Interviewer: What chemical problem does this site on a bacterial anti-sigma factor antagonist pose?

Designer: A binder must cover a mostly helical, hydrophobic surface while accommodating the hydroxyls and charges scattered around it. Every structure and binding effect discussed here is computed, and none is measured.

Interviewer: The target sequence is: MRFEIENKDDGVILHLEDKIIGDGATQLKNIFEELIDSGIRWIIIDLADVPLMDSSAIGSIIMAYLKIKERNGKLVLLYAQKSILDVLNITKLNTLFEIYDNMQTALKAIESISQNS

The starting 68-residue minibinder is: SEERMRELLEEFKRLQHRLQRAIESPEPDAEEIARLVRDMQEVVEKLMEEFGLSKEEVFALVRAFLAQ

Taking the best design so far as the template, what does R38K do?

Designer: R38, on binder helix 2, grazes target S55 and S56. The mutation is predicted to be beneficial and enters the template. Lysine only brushes S55, but binder A34 gains a backbone hydrogen bond to that serine, perhaps because the helix settles closer.

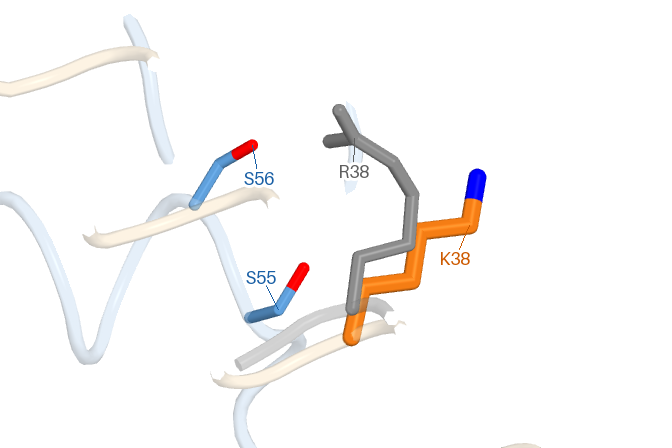
R38K near target S55 and S56, with the old side chain gray, the new one orange and target residues blue. The close-ups each come from a single predicted structure, whose polar contacts are dashed; the description keeps to bonds found in a majority of the models.

Interviewer: And I33L, on the same helix?

Designer: I33 rests against target I62. The change is predicted to be neutral and is not kept. Leucine also reaches target M63, apparently adding little.

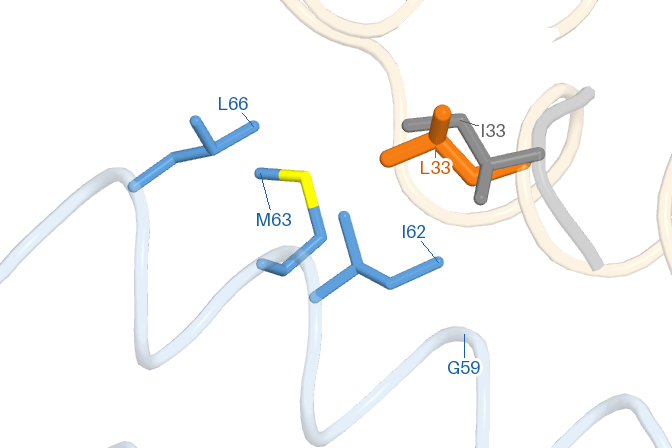
I33L beside target I62, M63 and L66.

Interviewer: What about A30F?

Designer: A30, early in helix 2, contacts target M63. This design is predicted to bind more tightly and becomes the template. The ring spans target K29, S56, G59, S60 and M63, probably covering surface left open by glycine's missing side chain.

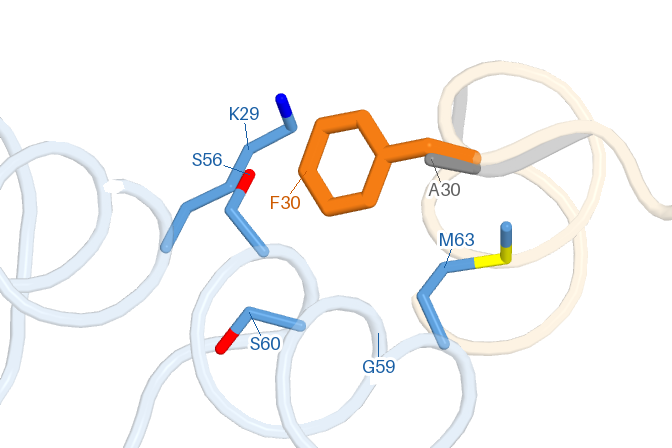
A30F with target K29, S56, G59, S60 and M63.

Interviewer: Suppose I33L comes with Q41M?

Designer: I33 meets target I62, while Q41, further along helix 2, skims S55 and V87. The pair is predicted to be beneficial, and both carry forward. L33 adds target M63, M41 lies against V87 and I90, and binder K55 gains a salt bridge to target D86. Since I33L alone changes little, methionine's hydrophobic fit is the likelier cause.

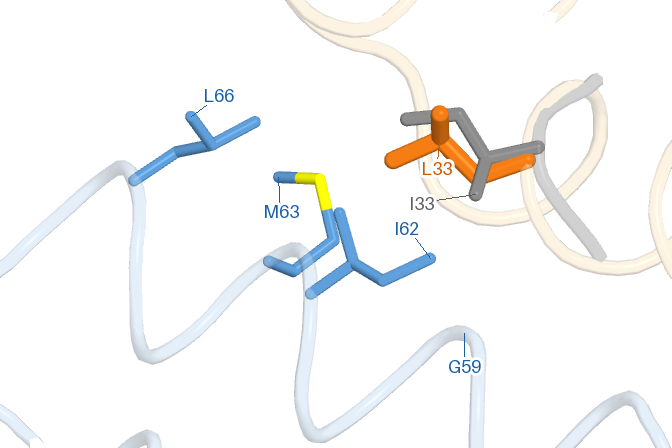
I33L near target I62, M63 and L66.

Interviewer: How does L33M fare?

Designer: L33 touches target I62 and M63. Methionine is predicted to be deleterious. It trades M63 for L66, and binder F30 leaves target K29 and S56 for L66 and K67, suggesting that the longer chain disturbs its neighbors.

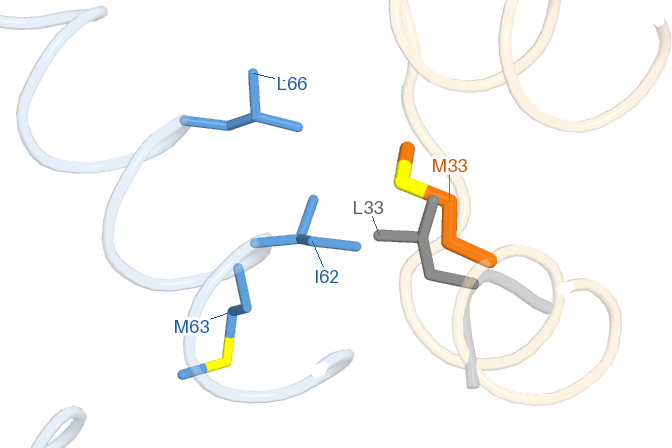
L33M among target I62, M63 and L66.

Interviewer: And P28D, in the loop before helix 2?

Designer: P28 sits against target M63 and L66. The design is predicted to bind more weakly. Aspartate hardly reaches target M63 and K67, and probably sacrifices both nonpolar contact and loop rigidity.

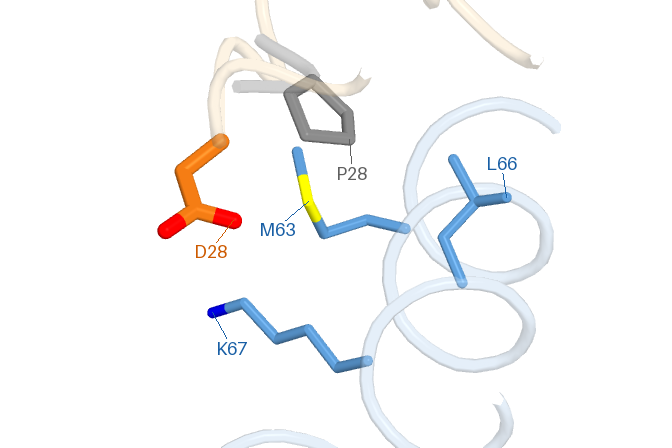
P28D near target M63, L66 and K67.

Interviewer: What of L19Y with P28L?

Designer: L19, on helix 1, contacts target L93, and P28 covers M63 and L66. Together the mutations are predicted to be strongly deleterious. The binder cannot be placed reliably, so contacts offer no explanation.

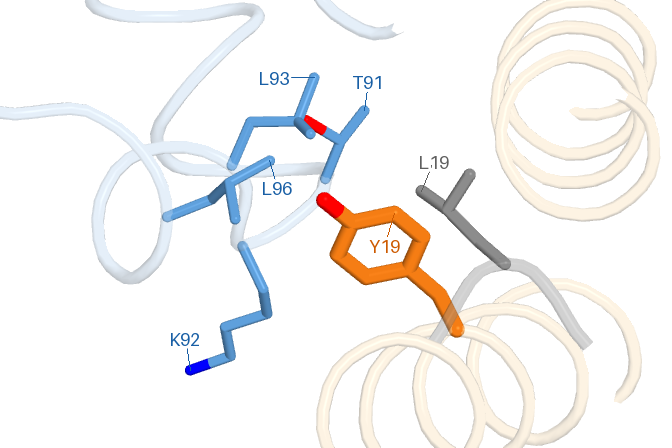
L19Y with target T91, K92, L93 and L96.

Interviewer: L33V with M40F?

Designer: On helix 2, L33 meets target I62 and M63, and M40 meets T91. Much weaker binding is predicted. Both replacements keep those partners, but binder M41 loses target V87 and I90, and A34 loses its hydrogen bond. The altered shapes may displace the helix.

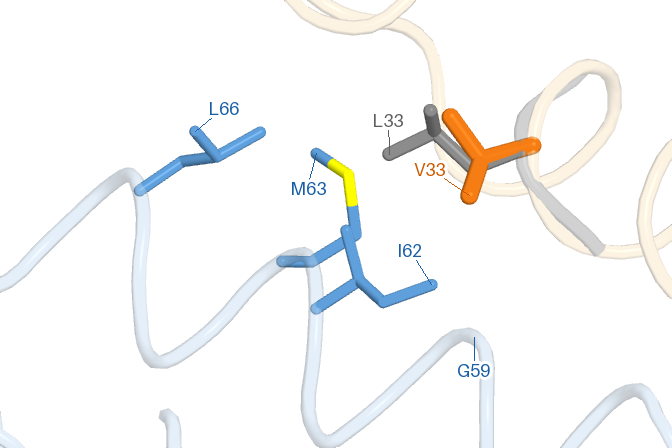
L33V beside target I62, M63 and L66.

Interviewer: What happens with L33S, K38Q and M41Q?

Designer: L33 contacts target I62 and M63, K38 grazes S55, and M41 covers V87 and I90. This design is predicted to bind far more weakly. Q38 leans on target S55, but S33 keeps only I62, and Q41 merely skims S55 and V87. Lost hydrophobic contact is the likely cost.

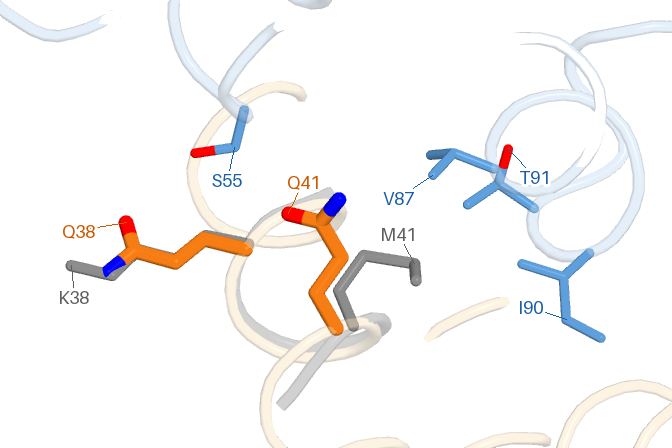
M41Q and K38Q with target S55, V87, I90 and T91.

Interviewer: And M40E alone?

Designer: M40 lies against target T91. Glutamate is predicted to be neutral, so the template stands. It retains T91, while binder Q16 gains a hydrogen bond to the target I90 backbone and L19 loses L93. These changes may cancel.

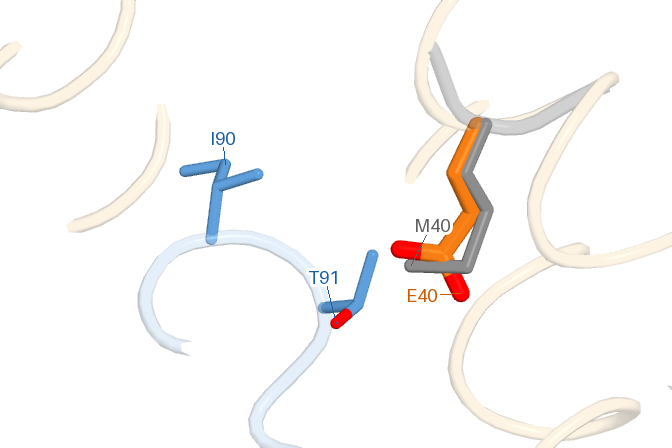
M40E beside target I90 and T91.

Interviewer: How about Q16Y, L19V and Q20D on helix 1?

Designer: Q16 touches target K92, L19 touches L93, and Q20 has no steady partner. Predicted binding is essentially unchanged, and none is kept. Y16 contacts target K92, D20 forms a salt bridge with it, and V19 just brushes T91 and K92. The binder shifts and its P28 loses contact, possibly offsetting the charge pair.

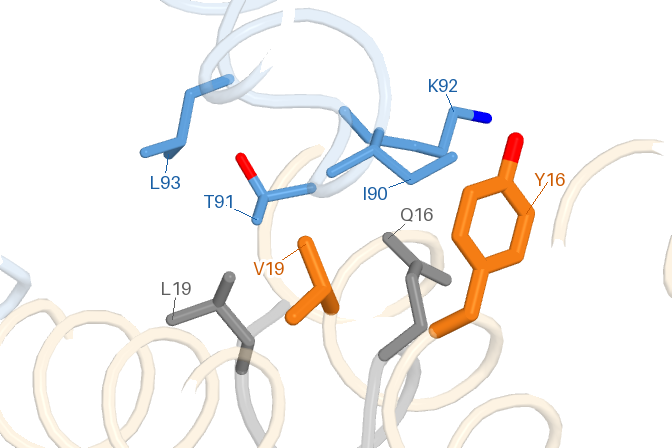
Q16Y and L19V near target I90, T91, K92 and L93.

Interviewer: I23L, M40K and F59S, one on each helix?

Designer: I23 contacts target L66 and L96, M40 contacts T91, and F59 covers D86 and I90. The combination is predicted to be deleterious. L23 keeps its partners and K40 hydrogen bonds to the target T91 backbone, but S59 scarcely reaches N89, I90 and K92. Less cover for I90 may matter, though no mutation is isolated.

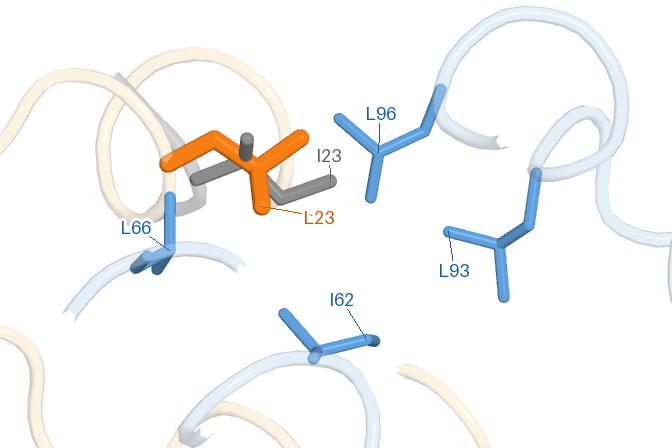
I23L among target I62, L66, L93 and L96.

Interviewer: What does L19H do?

Designer: L19 rests on target L93. Histidine is predicted to be strongly deleterious. It keeps L93 and hydrogen bonds to the target T91 backbone, but the binder moves, and its P28 and F30 lose contacts. A polar ring probably fits poorly here.

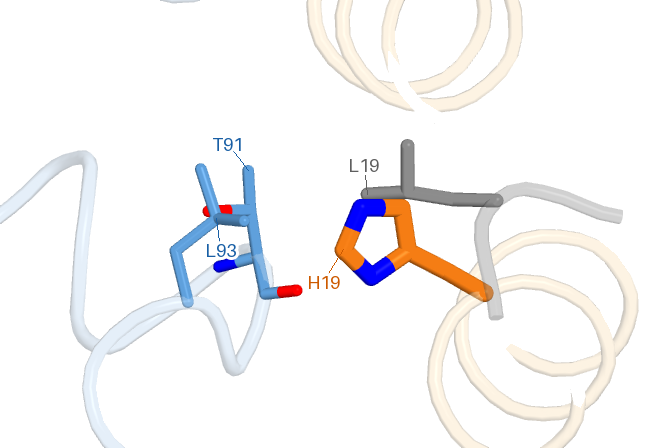
L19H beside target T91 and L93.

Interviewer: And A34I with V62A?

Designer: The A34 backbone bonds to target S55, and binder V62, on helix 3, touches target I90. The pair is predicted to weaken binding greatly. I34 contacts target S55 and S56 without that bond, A62 still meets I90, and binder K55 loses its salt bridge. Crowding at 34 or reduced bulk at 62 could be responsible.

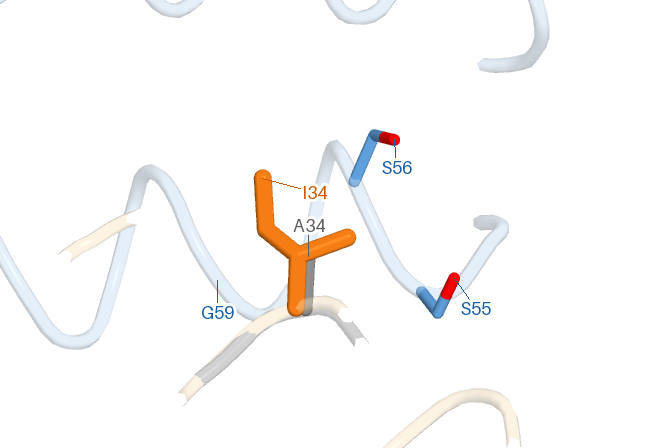
A34I near target S55, S56 and G59.

Interviewer: What about L19V, F30A and F59I?

Designer: L19 contacts target L93, F30 spans the patch around G59, and binder F59 covers target D86 and I90. The design is predicted to bind more tightly and becomes the template. In a shifted pose, V19 skims target T91 and K92, A30 meets M63 and L66, and I59 retains D86 and I90. Binder Q16 bonds to the target I90 backbone, Q20 reaches K92 and E31 reaches M63, although A34 loses its bond. The smaller side chains may jointly allow a better seating.

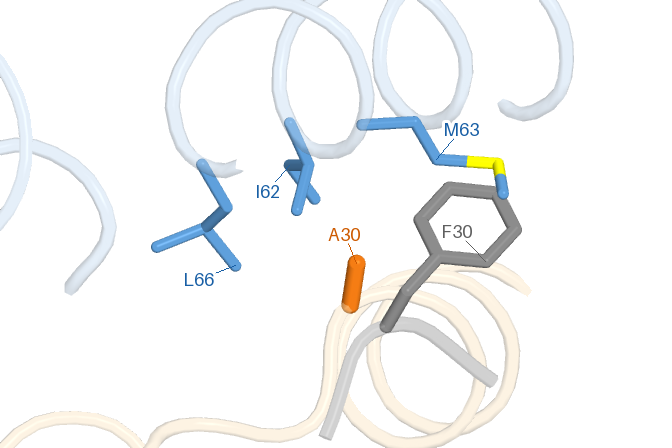
F30A near target I62, M63 and L66, with the old binder laid onto the new pose.

Interviewer: I23F with E31N?

Designer: I23 touches target L96, and E31, on helix 2, touches M63. The prediction is weaker binding. F23 adds target K92 and L93, while N31 nearly loses M63. Either the ring's bulk or the shorter reach at 31 could explain it.

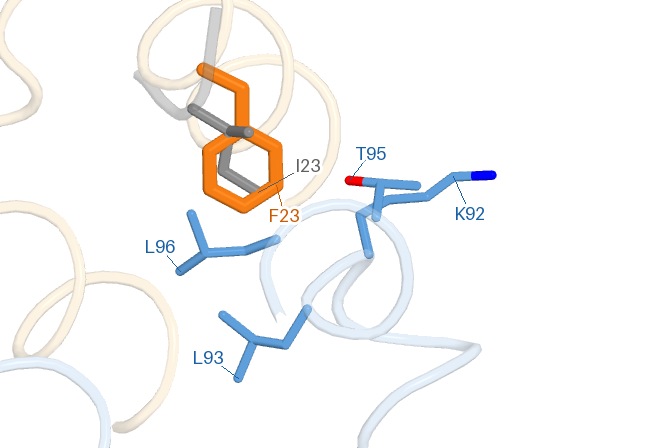
I23F with target K92, L93, T95 and L96.

Interviewer: A30G with K38E?

Designer: A30 meets target M63 and L66, and K38 meets S55. These are predicted to be neutral and are not kept. Glycine makes only faint contact, but E38 retains S55 and binder V37 gains target T91, perhaps compensating.

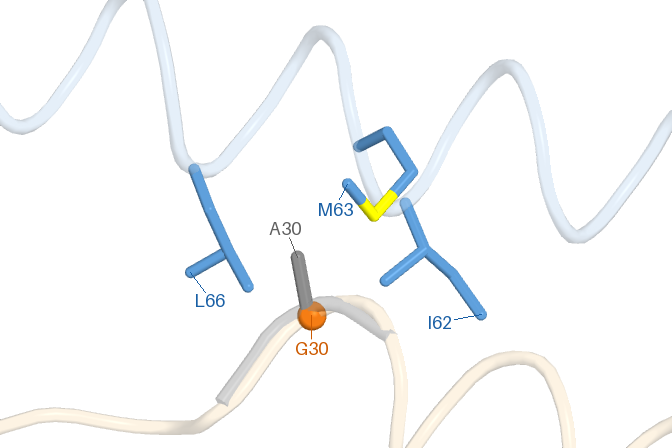
A30G near target I62, M63 and L66.

Interviewer: And R63L, on helix 3?

Designer: Binder R63 forms a salt bridge with target D86 but sits near the like-charged K82. Leucine is predicted to be neutral, so arginine stays. Contact with target I90 and relief from repulsion may balance the lost bridge.

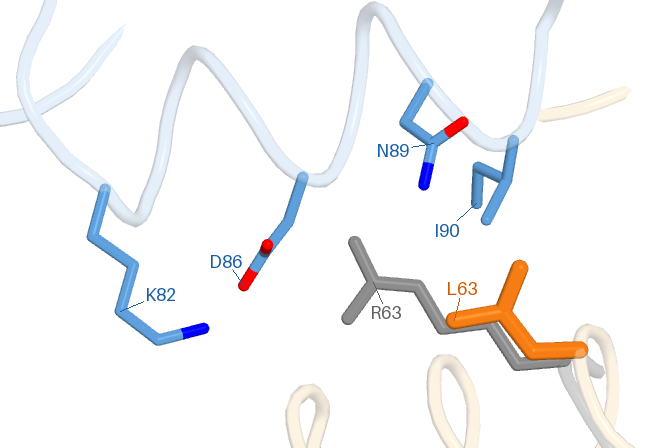
R63L with target K82, D86, N89 and I90.

Interviewer: What does A34N do?

Designer: A34 now grazes target G59 and I62. Predicted binding stays about level, leaving the template unchanged. Asparagine hydrogen bonds to the G59 backbone, but binder A30, E31 and K38 lose contacts, plausibly erasing the gain.

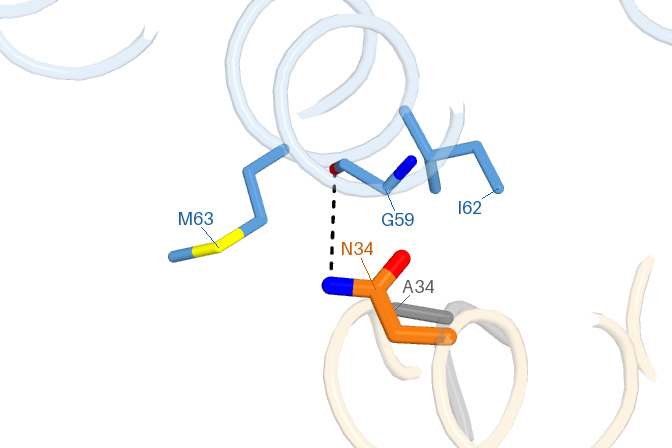
A34N beside target G59, I62 and M63.

Interviewer: Which design comes out best?

Designer: The one carrying L19V, I33L, R38K, Q41M and F59I. It is predicted to bind far more tightly than the start, with a confidently modelled interface. Its sequence is: SEERMRELLEEFKRLQHRVQRAIESPEPDAEELARLVKDMMEVVEKLMEEFGLSKEEVIALVRAFLAQ

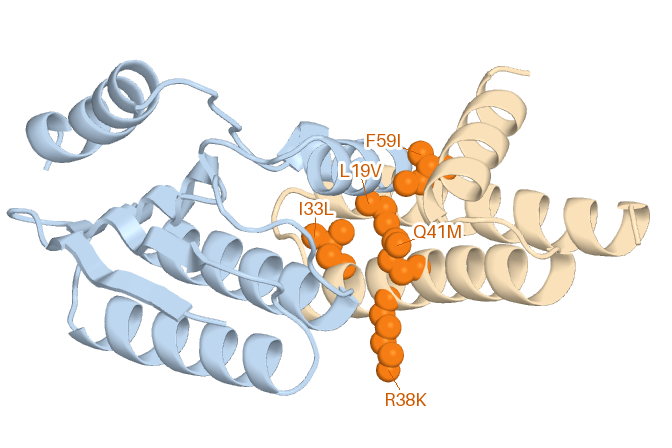
The final complex, with the target pale blue, the binder pale orange and side chains that differ from the start as orange spheres.

Interviewer: What does this target want from a binder?

Designer: The predictions favor hydrophobic cover in two areas. Binder F12, M41, I59 and V62 gather around target V87 and I90, while I23, P28, A30, L33 and V37 cover target I62, M63, L66, L93 and L96. Binder Q16 adds a hydrogen bond to the target backbone.

On the binder, they favor proline at 28, leucine or isoleucine at 33, methionine at 41, lysine over arginine at 38, and an aliphatic side chain at 19. Position 30 seems to depend on the pose, with phenylalanine helping in one and alanine sufficing in another. They disfavor rings at 19, aspartate at 28, methionine at 33, and combinations that strip nonpolar cover from target I90. An added hydrogen bond or salt bridge is not expected to help when it costs packing elsewhere.